Researcher: How can a binder satisfy a site that mixes exposed hydrophobic strands with positive charges and polar loops? The target is a PaaI family thioesterase from Slackia, and the binder is a helical minibinder of 94 residues.

Target sequence: MKLNPEYVKVASKMIDESPYLKLLGTTTELLDAGHYRCRMELDRKHTNMFGGINGGVNAGLLDSVTYWCLLCCMPEDVGYTTIDLTVNDMHSAQSGIIYAEGEVIKHGRTISLTEGRITDEKGTLIAYGTSKLFASPTIQPMSLAAEYLGIGTMPPKFID

Starting binder: GFEERLAKIEELLEDLRGYLGEGVYQEALAYARDPGKLDEAIKVLYDFAYGAKDNLLKIVVSMVAAMADPELPDDEFEETYQIAKRLYPQLAAQ

Modelled complex:
């Protein structure tokens, strides 16, 4: 079985359209098994009082990419939730495109470990973080979110 | 082994007893003590967690259910146990 490109397309749109990520202004560049990447144009709403990227924005981006990089590793009927997120703010950014990228370090049966990084256009490491996620059939999977949002049934995650 | 895992499962079930109710508690405990009934223990706890309105309760009970899976690697078992132990006092403080 392999990852369905139509699932990836629909899921990427749902991620980009989610209220908080839409507020941040992120756009999915890659959604794959064990890997997620997005971009965000840094705007005044993202800045602290000194004109640099707000630490809360770094945390929000890291929360997003450390979560979504696991999505396509998971069985379709199993949801998961963030247990913890560690954020290390490394450099500031004042303007330009911000890239955020997440990667699965370990995909466990119940506990997964993921990491994320935020970089600017020059490759400067703005922030780094890790996440621990707990998976269970009792946690709402993305397919239920699609139904709740009224966009119907998602394509199957995996195909022959 | 099974006995070491069971002791930790029993500890968490006892902590959760008041939330689970006596019927669910006794049923889950009886199944967890029988190596041939671990799937039943998992199902009892998952059924409870599906219906739980409190998100933290749902997560902690789901962790105990996961711990009952004999195929869970030892390192994941221990980490799940430590997380559940850390979360339970927060639930009890509500």
């Amino acid at each position: 079985m392999k990852l369905n490109p139509e699932y990836v397309k629909v899921a990427s749109k749902m991620i980009d359209e989610s209220p908080y990520l839409k507020l941040l202004g992120t756009t999915t560049e890659l959604l794959d098994a064990g890997h997620y990447r997005c971009r965000m144009e840094l705007d005044r709403k993202h800045t602290n009082m000194f004109g640099g990227i707000n630490g809360g924005v770094n945390a929000g981006l890291l929360d997003s990419v450390t979560y979504w990089c696991l999505l396509c590793c998971m069985p379709e009927d199993v949801g998961y939730t963030t247990i913890d997120l560690t954020v290390n703010d490394m450099h500031s950014a004042q303007s330009g495109i911000i890239y955020a990228e997440g990667e699965v370090i370990k995909h466990g049966r119940t506990i997964s470990l993921t990491e994320g990084r935020i970089t600017d256009e020059k490759g400067t490491l703005i922030a780094y973080g890790t996440s621990k996620l707990f998976a269970s059939p009792t946690i709402q999977p993305m397919s239920l979110a699609a139904e709740y949002l009224g966009i119907g049934t998602m394509p199957p995650k995996f195909i022959d | 082994g099974f006995e070491e895992r069971l002791a930790k499962i029993e500890e968490l079930l006892e902590d959760l007893r008041g939330y689970l109710g006596e019927g669910v508690y006794q049923e889950a405990l009886a199944y967890a003590r029988d190596p041939g009934k671990l799937d039943e223990a998992i199902k009892v706890l998952y059924d409870f967690a599906y219906g739980a309105k409190d998100n933290l309760l749902k997560i902690v009970v789901s962790m105990v259910a996961a711990m009952a899976d004999p195929e869970l690697p030892d390192d994941e078992f221990e980490e799940t146990y430590q997380i559940a132990k850390r979360l339970y006092p927060q639930l009890a403080a509500q």

Modeller: It must cover nonpolar surface while finding partners for the polar groups it buries. All structures and binding outcomes here are computed from predicted complexes, not measured. Each variant is compared with the parent sequence, the best binder so far.

Researcher: What about glutamate in place of Gly23 and phenylalanine in place of Asn55? Neither original residue has a steady target contact.

Modeller: This variant ranks higher and becomes the parent sequence. Glu23, in helix 2, makes no lasting contact. In helix 4, Phe55 rests against target Thr81, Ile59 reaches target Phe134 and Ile139, and Lys58 hydrogen-bonds to the target's Thr138 backbone. Added hydrophobic coverage may help, though neither edit is isolated.

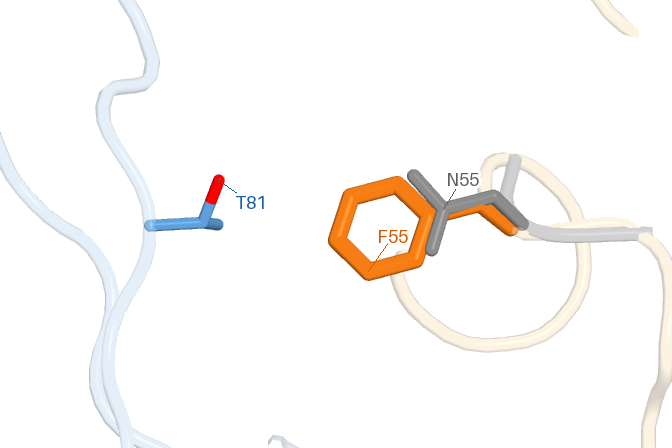
Phenylalanine in place of Asn55 beside target Thr81, with the old side chain gray, the new orange and the target blue. In every panel, a dashed line is a polar contact in that particular model; only those that persist from model to model count as bonds in the text.

Researcher: And isoleucine in place of Leu72, with aspartate in place of Pro73? In this binder loop, leucine lies against target Arg109 and proline grazes it.

Modeller: The pair ranks far lower. Ile72 only brushes target Arg109 and Thr110, Asp73 has no steady partner, and binder Asp75 loses its salt bridge to target Lys106. Different branching or the missing proline may reshape the loop.

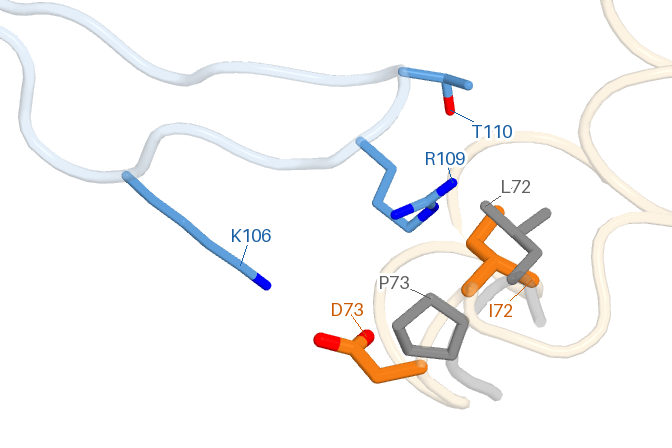
Isoleucine and aspartate in place of Leu72 and Pro73, with target Lys106, Arg109 and Thr110.

Researcher: Binder Glu71 and Asp75 form salt bridges with target Arg109 and Lys106, respectively. What of methionine in place of Glu71 and valine in place of Asp75?

Modeller: The modelled interface deteriorates. Both bridges disappear, as does one between binder Glu79 and target Lys132. Poorer charge matching is the likely cost.

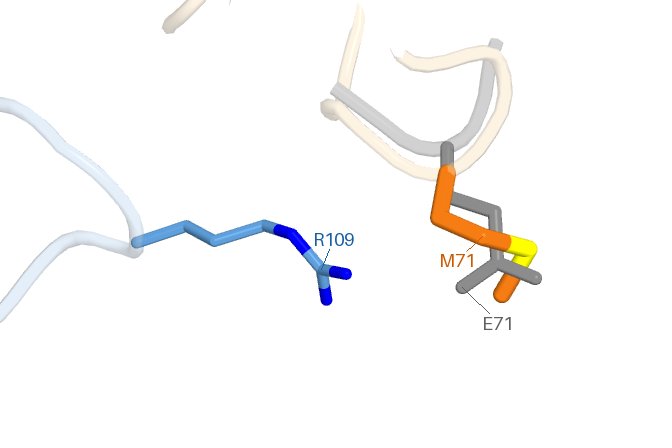
Methionine in place of Glu71, with target Arg109.

Researcher: Suppose we put tryptophan in place of Leu72, against target Arg109?

Modeller: It is predicted to bind far more weakly. Trp72 sits against target Thr110 instead, while binder Glu71 loses its bridge to Arg109 and binder Glu76 a hydrogen bond to Thr110. The bulky ring probably displaces its polar neighbours.

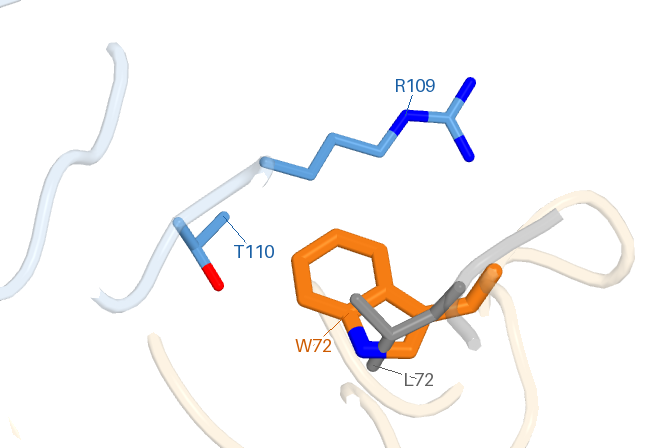
Tryptophan in place of Leu72, with target Arg109 and Thr110.

Researcher: How about lysine in place of Tyr50, which meets target Thr138 from helix 3, and aspartate in place of Glu71, which pairs with target Arg109?

Modeller: The ranking is essentially unchanged. Lys50 keeps the Thr138 contact, while the shorter Asp71 hardly reaches Arg109. Neither the aromatic ring nor that bridge seems essential.

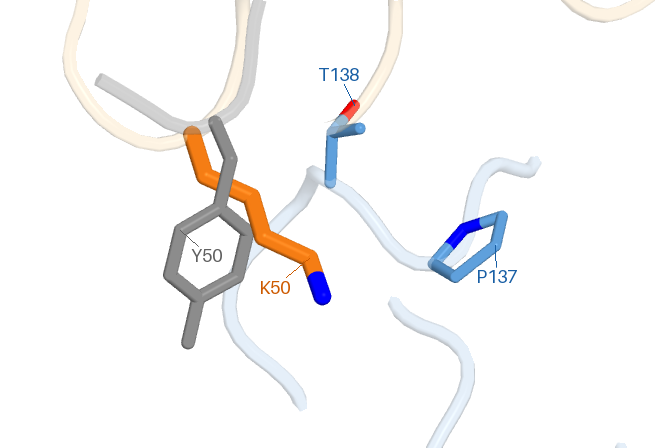
Lysine in place of Tyr50, with target Pro137 and Thr138.

Researcher: Consider threonine in place of Ser62 and tryptophan in place of Arg86. The helix 4 serine touches target Phe134 and hydrogen-bonds to Ser136 and Thr138; the helix 5 arginine pairs with target Asp84.

Modeller: This underperforms badly in silico. Thr62 touches Phe134 and Thr138 without those hydrogen bonds, and Trp86 finds no steady partner. The extra methyl may misalign the hydroxyl, but the lost salt bridge could also contribute.

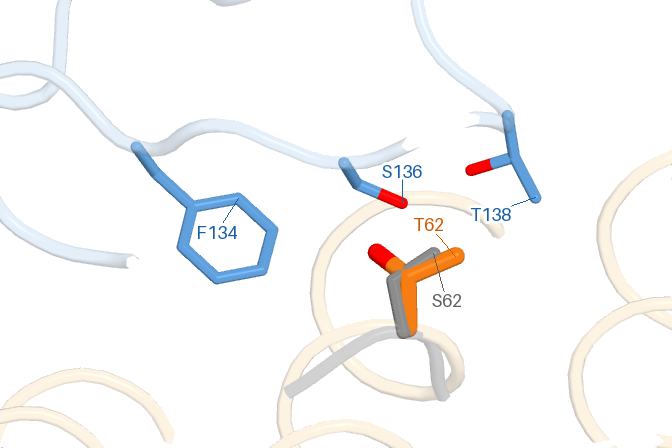
Threonine in place of Ser62, with target Phe134, Ser136 and Thr138.

Researcher: In helix 5, Glu76 lies against target Gly108 and Arg109, hydrogen-bonding to the backbone of Arg109, Thr110 and Ile111 and to Thr110's side chain. Binder Thr80 grazes Thr110 and Ile111. What about asparagine in place of Glu76 and tyrosine in place of Thr80?

Modeller: The variant ranks far lower, with no reliable binding arrangement from which to read contacts. Asparagine may be too short and lack the charge to hold the target loop, or tyrosine may crowd it.

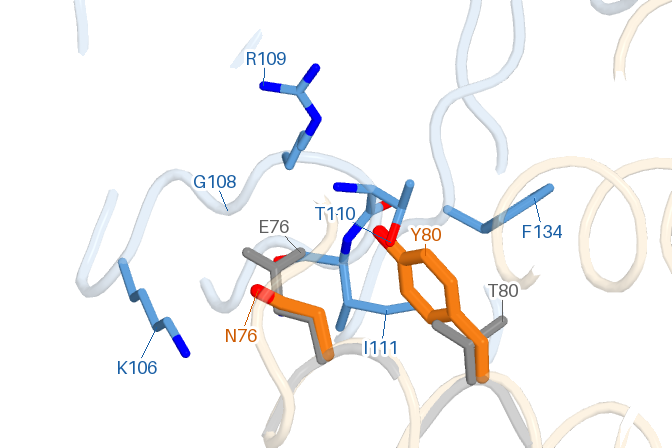
Asparagine and tyrosine in place of Glu76 and Thr80, overlaid on the parent pose near target Arg109, Thr110 and Ile111.

Researcher: And threonine in place of Tyr50, with histidine in place of Lys58? Tyrosine touches target Thr138, and lysine hydrogen-bonds to its backbone.

Modeller: It ranks about level with the parent sequence. His58 keeps that bond and adds packing and a side-chain hydrogen bond to Thr138, but Thr50 scarcely reaches it and binder Ala49 loses contact. Gains and losses may cancel.

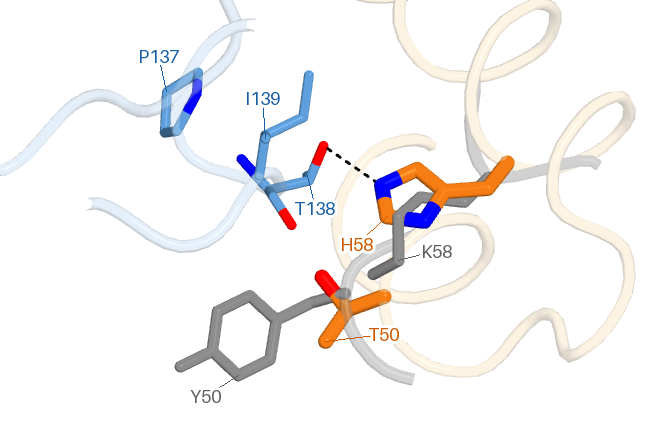
Histidine and threonine in place of Lys58 and Tyr50, with target Pro137, Thr138 and Ile139.

Researcher: What does lysine in place of Pro89 do? That helix 5 position has no steady target contact.

Modeller: It outperforms the parent sequence in silico and is carried forward. Lys89 has no steady partner either, so contacts don't explain the gain. Removing proline might favor the helix.

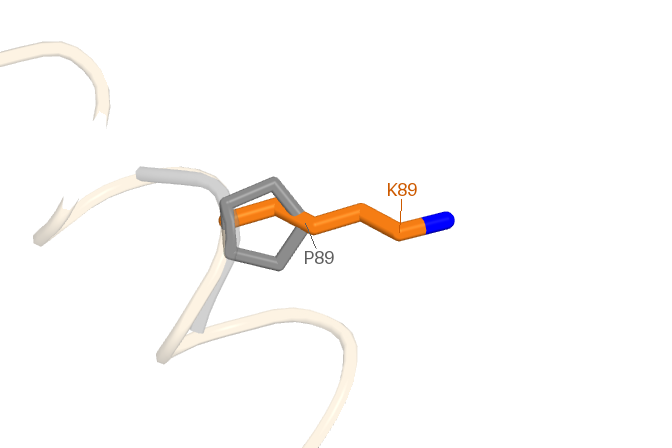
Lysine in place of Pro89, with no target residue close enough to draw.

Researcher: Take isoleucine in place of Leu72 with threonine in place of Leu87. Leu72 now rests against target Arg109 and Thr110; Leu87 skims target Ile83.

Modeller: Predicted binding is weaker. Ile72 again makes only glancing contact, Thr87 has no steady partner, and binder Ile59 leaves target Thr81 and Phe134. Looser packing is a plausible cause.

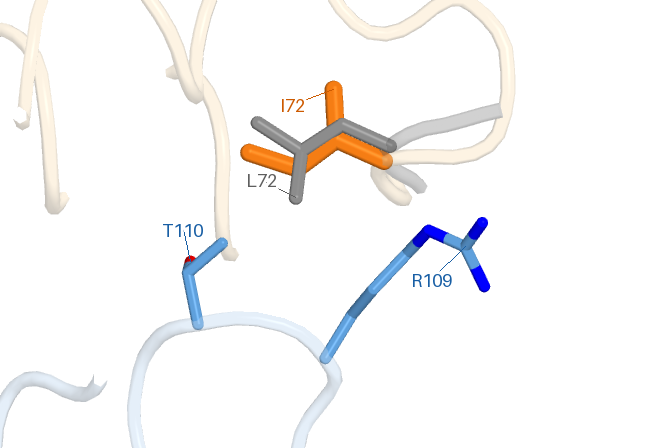
Isoleucine in place of Leu72, with target Arg109 and Thr110.

Researcher: What about alanine in place of Ser62 and lysine in place of Asp69? Serine touches target Phe134 and hydrogen-bonds to Thr138, while the loop aspartate pairs with target Arg109.

Modeller: The modelled interface deteriorates sharply. Ala62 still meets Phe134, but the hydrogen bond and salt bridge vanish. Either loss could matter, and Lys69 may repel Arg109.

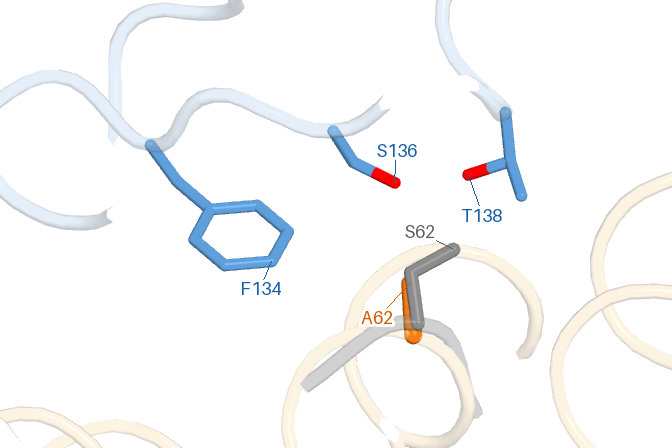
Alanine in place of Ser62, with target Phe134, Ser136 and Thr138.

Researcher: And valine in place of Ala49, which touches target Thr138, plus phenylalanine in place of Asp75, the partner of target Lys106?

Modeller: That ranks far lower. Val49 keeps its contact, but Phe75 merely brushes Lys106, and binder Lys58 loses its bond to Thr138. Losing the salt bridge is again a plausible cost, though valine's bulk may contribute.

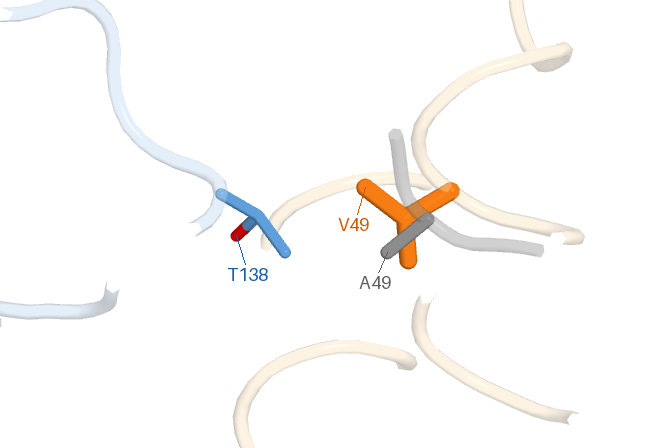
Valine in place of Ala49, with target Thr138.

Researcher: Suppose phenylalanine goes in place of both Leu72, against target Arg109 and Thr110, and Leu87, which skims target Ile83?

Modeller: The variant is predicted to bind much more weakly. Both rings settle against those partners, yet binder Glu76 and Thr80 each lose a hydrogen bond to target Thr110. Extra bulk seems to disturb the polar fit.

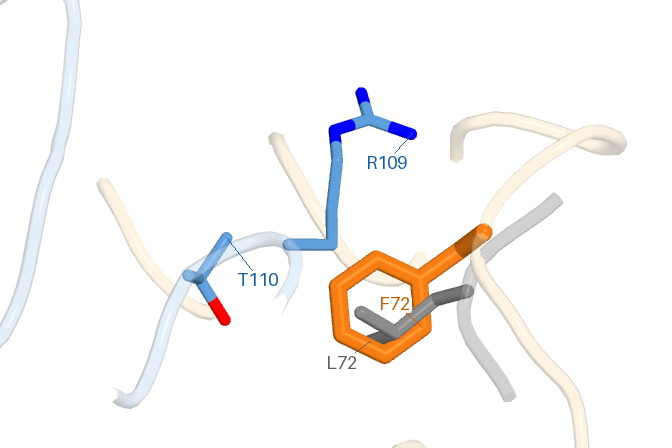
Phenylalanine in place of Leu72, with target Arg109 and Thr110.

Researcher: How does glutamate in place of Tyr46 fare? That helix 3 ring covers target Pro137 and Thr138.

Modeller: Its rank hardly moves. Glu46 retains only the Thr138 contact, suggesting that this position need not cover Pro137.

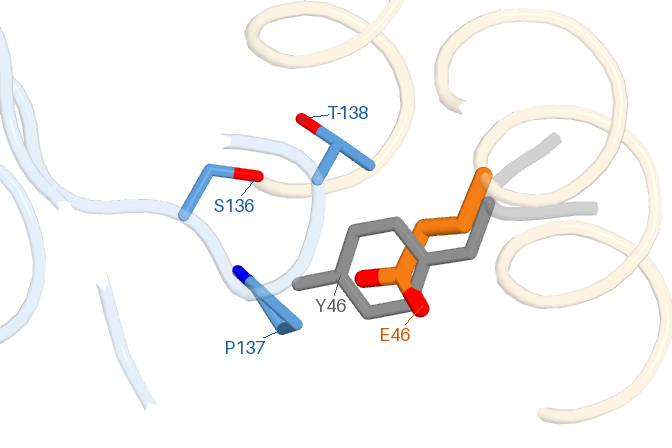
Glutamate in place of Tyr46, with target Ser136, Pro137 and Thr138.

Researcher: What of lysine in place of Tyr50 and tyrosine in place of Glu71? Here Tyr50 touches target Pro137 and Thr138 and hydrogen-bonds to Pro137's backbone; Glu71 just grazes target Arg109.

Modeller: Predicted binding stays about the same. Lys50 keeps only the Thr138 contact, and Tyr71 brushes Arg109. Both positions again appear tolerant.

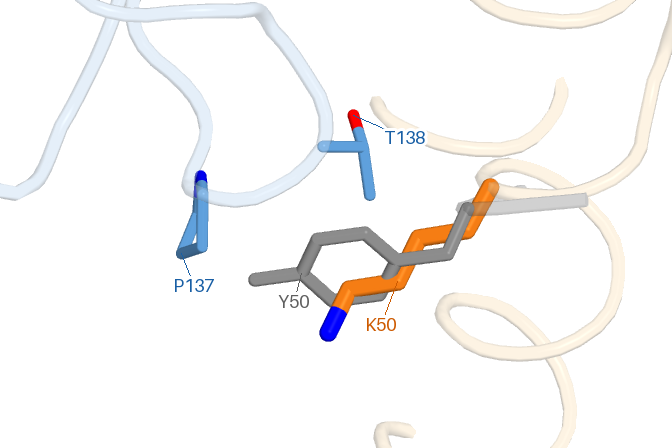
Lysine in place of Tyr50, with target Pro137 and Thr138.

Researcher: And leucine alone in place of Glu76, which hydrogen-bonds along the target's Arg109 to Ile111 stretch?

Modeller: It underperforms severely in silico, and the binder cannot be placed with confidence. Leucine's side chain accepts no hydrogen bonds, which suggests that the carboxylate anchors the complex.

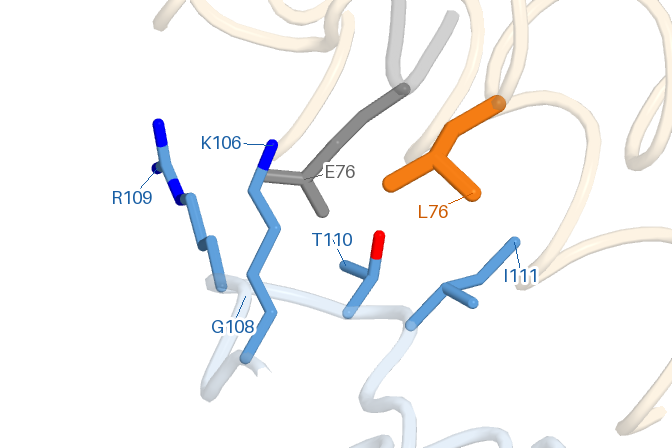
Leucine in place of Glu76, with target Gly108, Arg109, Thr110 and Ile111.

Researcher: What about asparagine in place of Asp69, the partner of target Arg109, with isoleucine in place of Glu76, which holds that same stretch?

Modeller: This ranks far lower, again without a dependable pose. Losing Glu76's hydrogen bonds could suffice, so the effect of Asn69 is unresolved.

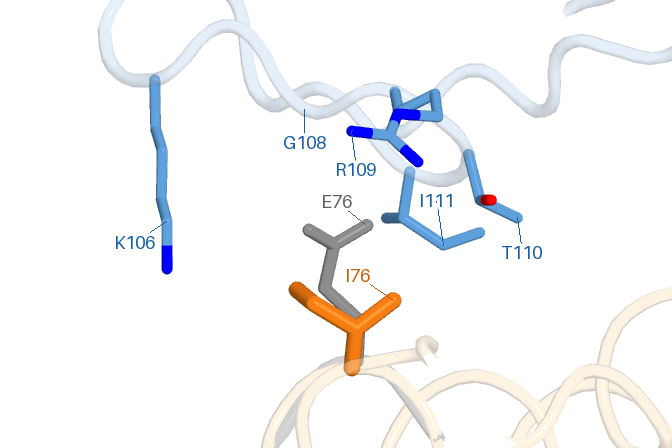
Isoleucine in place of Glu76, with target Gly108, Arg109, Thr110 and Ile111.

Researcher: Consider arginine in place of Tyr50 and valine in place of Ile59. Tyrosine engages target Pro137 and Thr138; isoleucine touches target Thr81, Phe134 and Ile139.

Modeller: The modelled interface improves, and both edits are kept. Arg50 touches only Thr138, Val59 only Phe134, and binder Lys58 loses its bond to Thr138. These reduced contacts don't explain the gain, and neither edit can be credited alone.

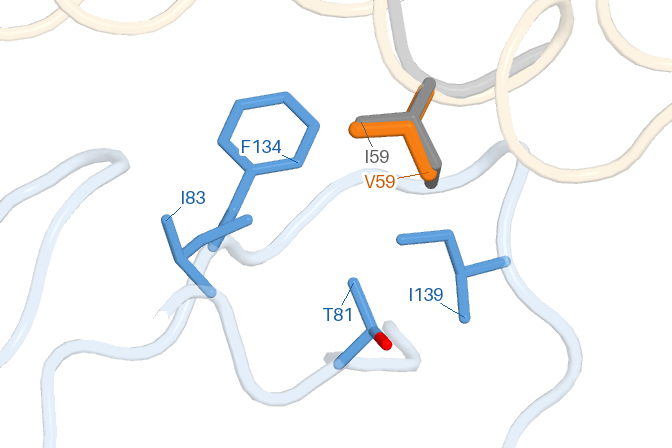
Valine in place of Ile59, with target Thr81, Ile83, Phe134 and Ile139.

Researcher: Which design ranks highest overall?

Modeller: That variant, which ranks far above the start and carries Glu23, Arg50, Phe55, Val59 and Lys89.

Final binder: GFEERLAKIEELLEDLRGYLGEEVYQEALAYARDPGKLDEAIKVLYDFARGAKDFLLKVVVSMVAAMADPELPDDEFEETYQIAKRLYKQLAAQ

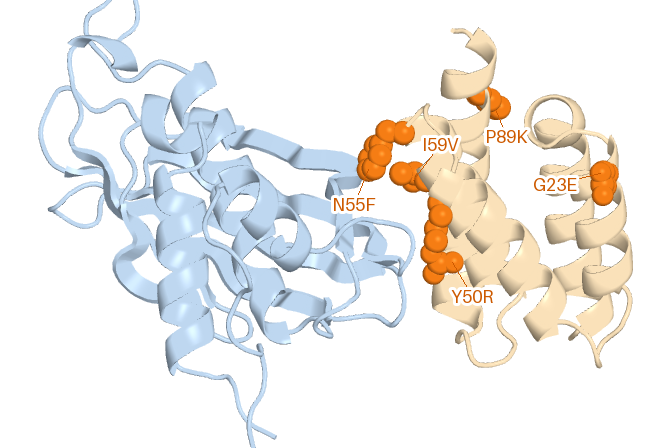
The final complex, with the target pale blue, the binder pale orange and side chains that differ from the start as orange spheres.

Researcher: So what does this target want from a binder?

Modeller: The predictions most clearly favor glutamate at binder position 76, hydrogen-bonding to the target's Arg109 to Ile111 backbone, with leucine at 72 fitting alongside. On the weaker evidence of paired edits, they favor acids at 69 and 75 facing target Arg109 and Lys106, and serine's small hydroxyl side chain at 62 beside target Phe134 and Thr138.

Hydrophobic binder residues Phe55, Val59, Met63 and Ile83 cover the target strands in the best model. Binder positions 46, 50 and 71 appear to accept varied chemistry, and lysine is preferred to proline at 89. The predictions argue against hydrophobic replacements for Glu76, aromatic or beta-branched residues at 72, and stripping the acids from 69 and 75.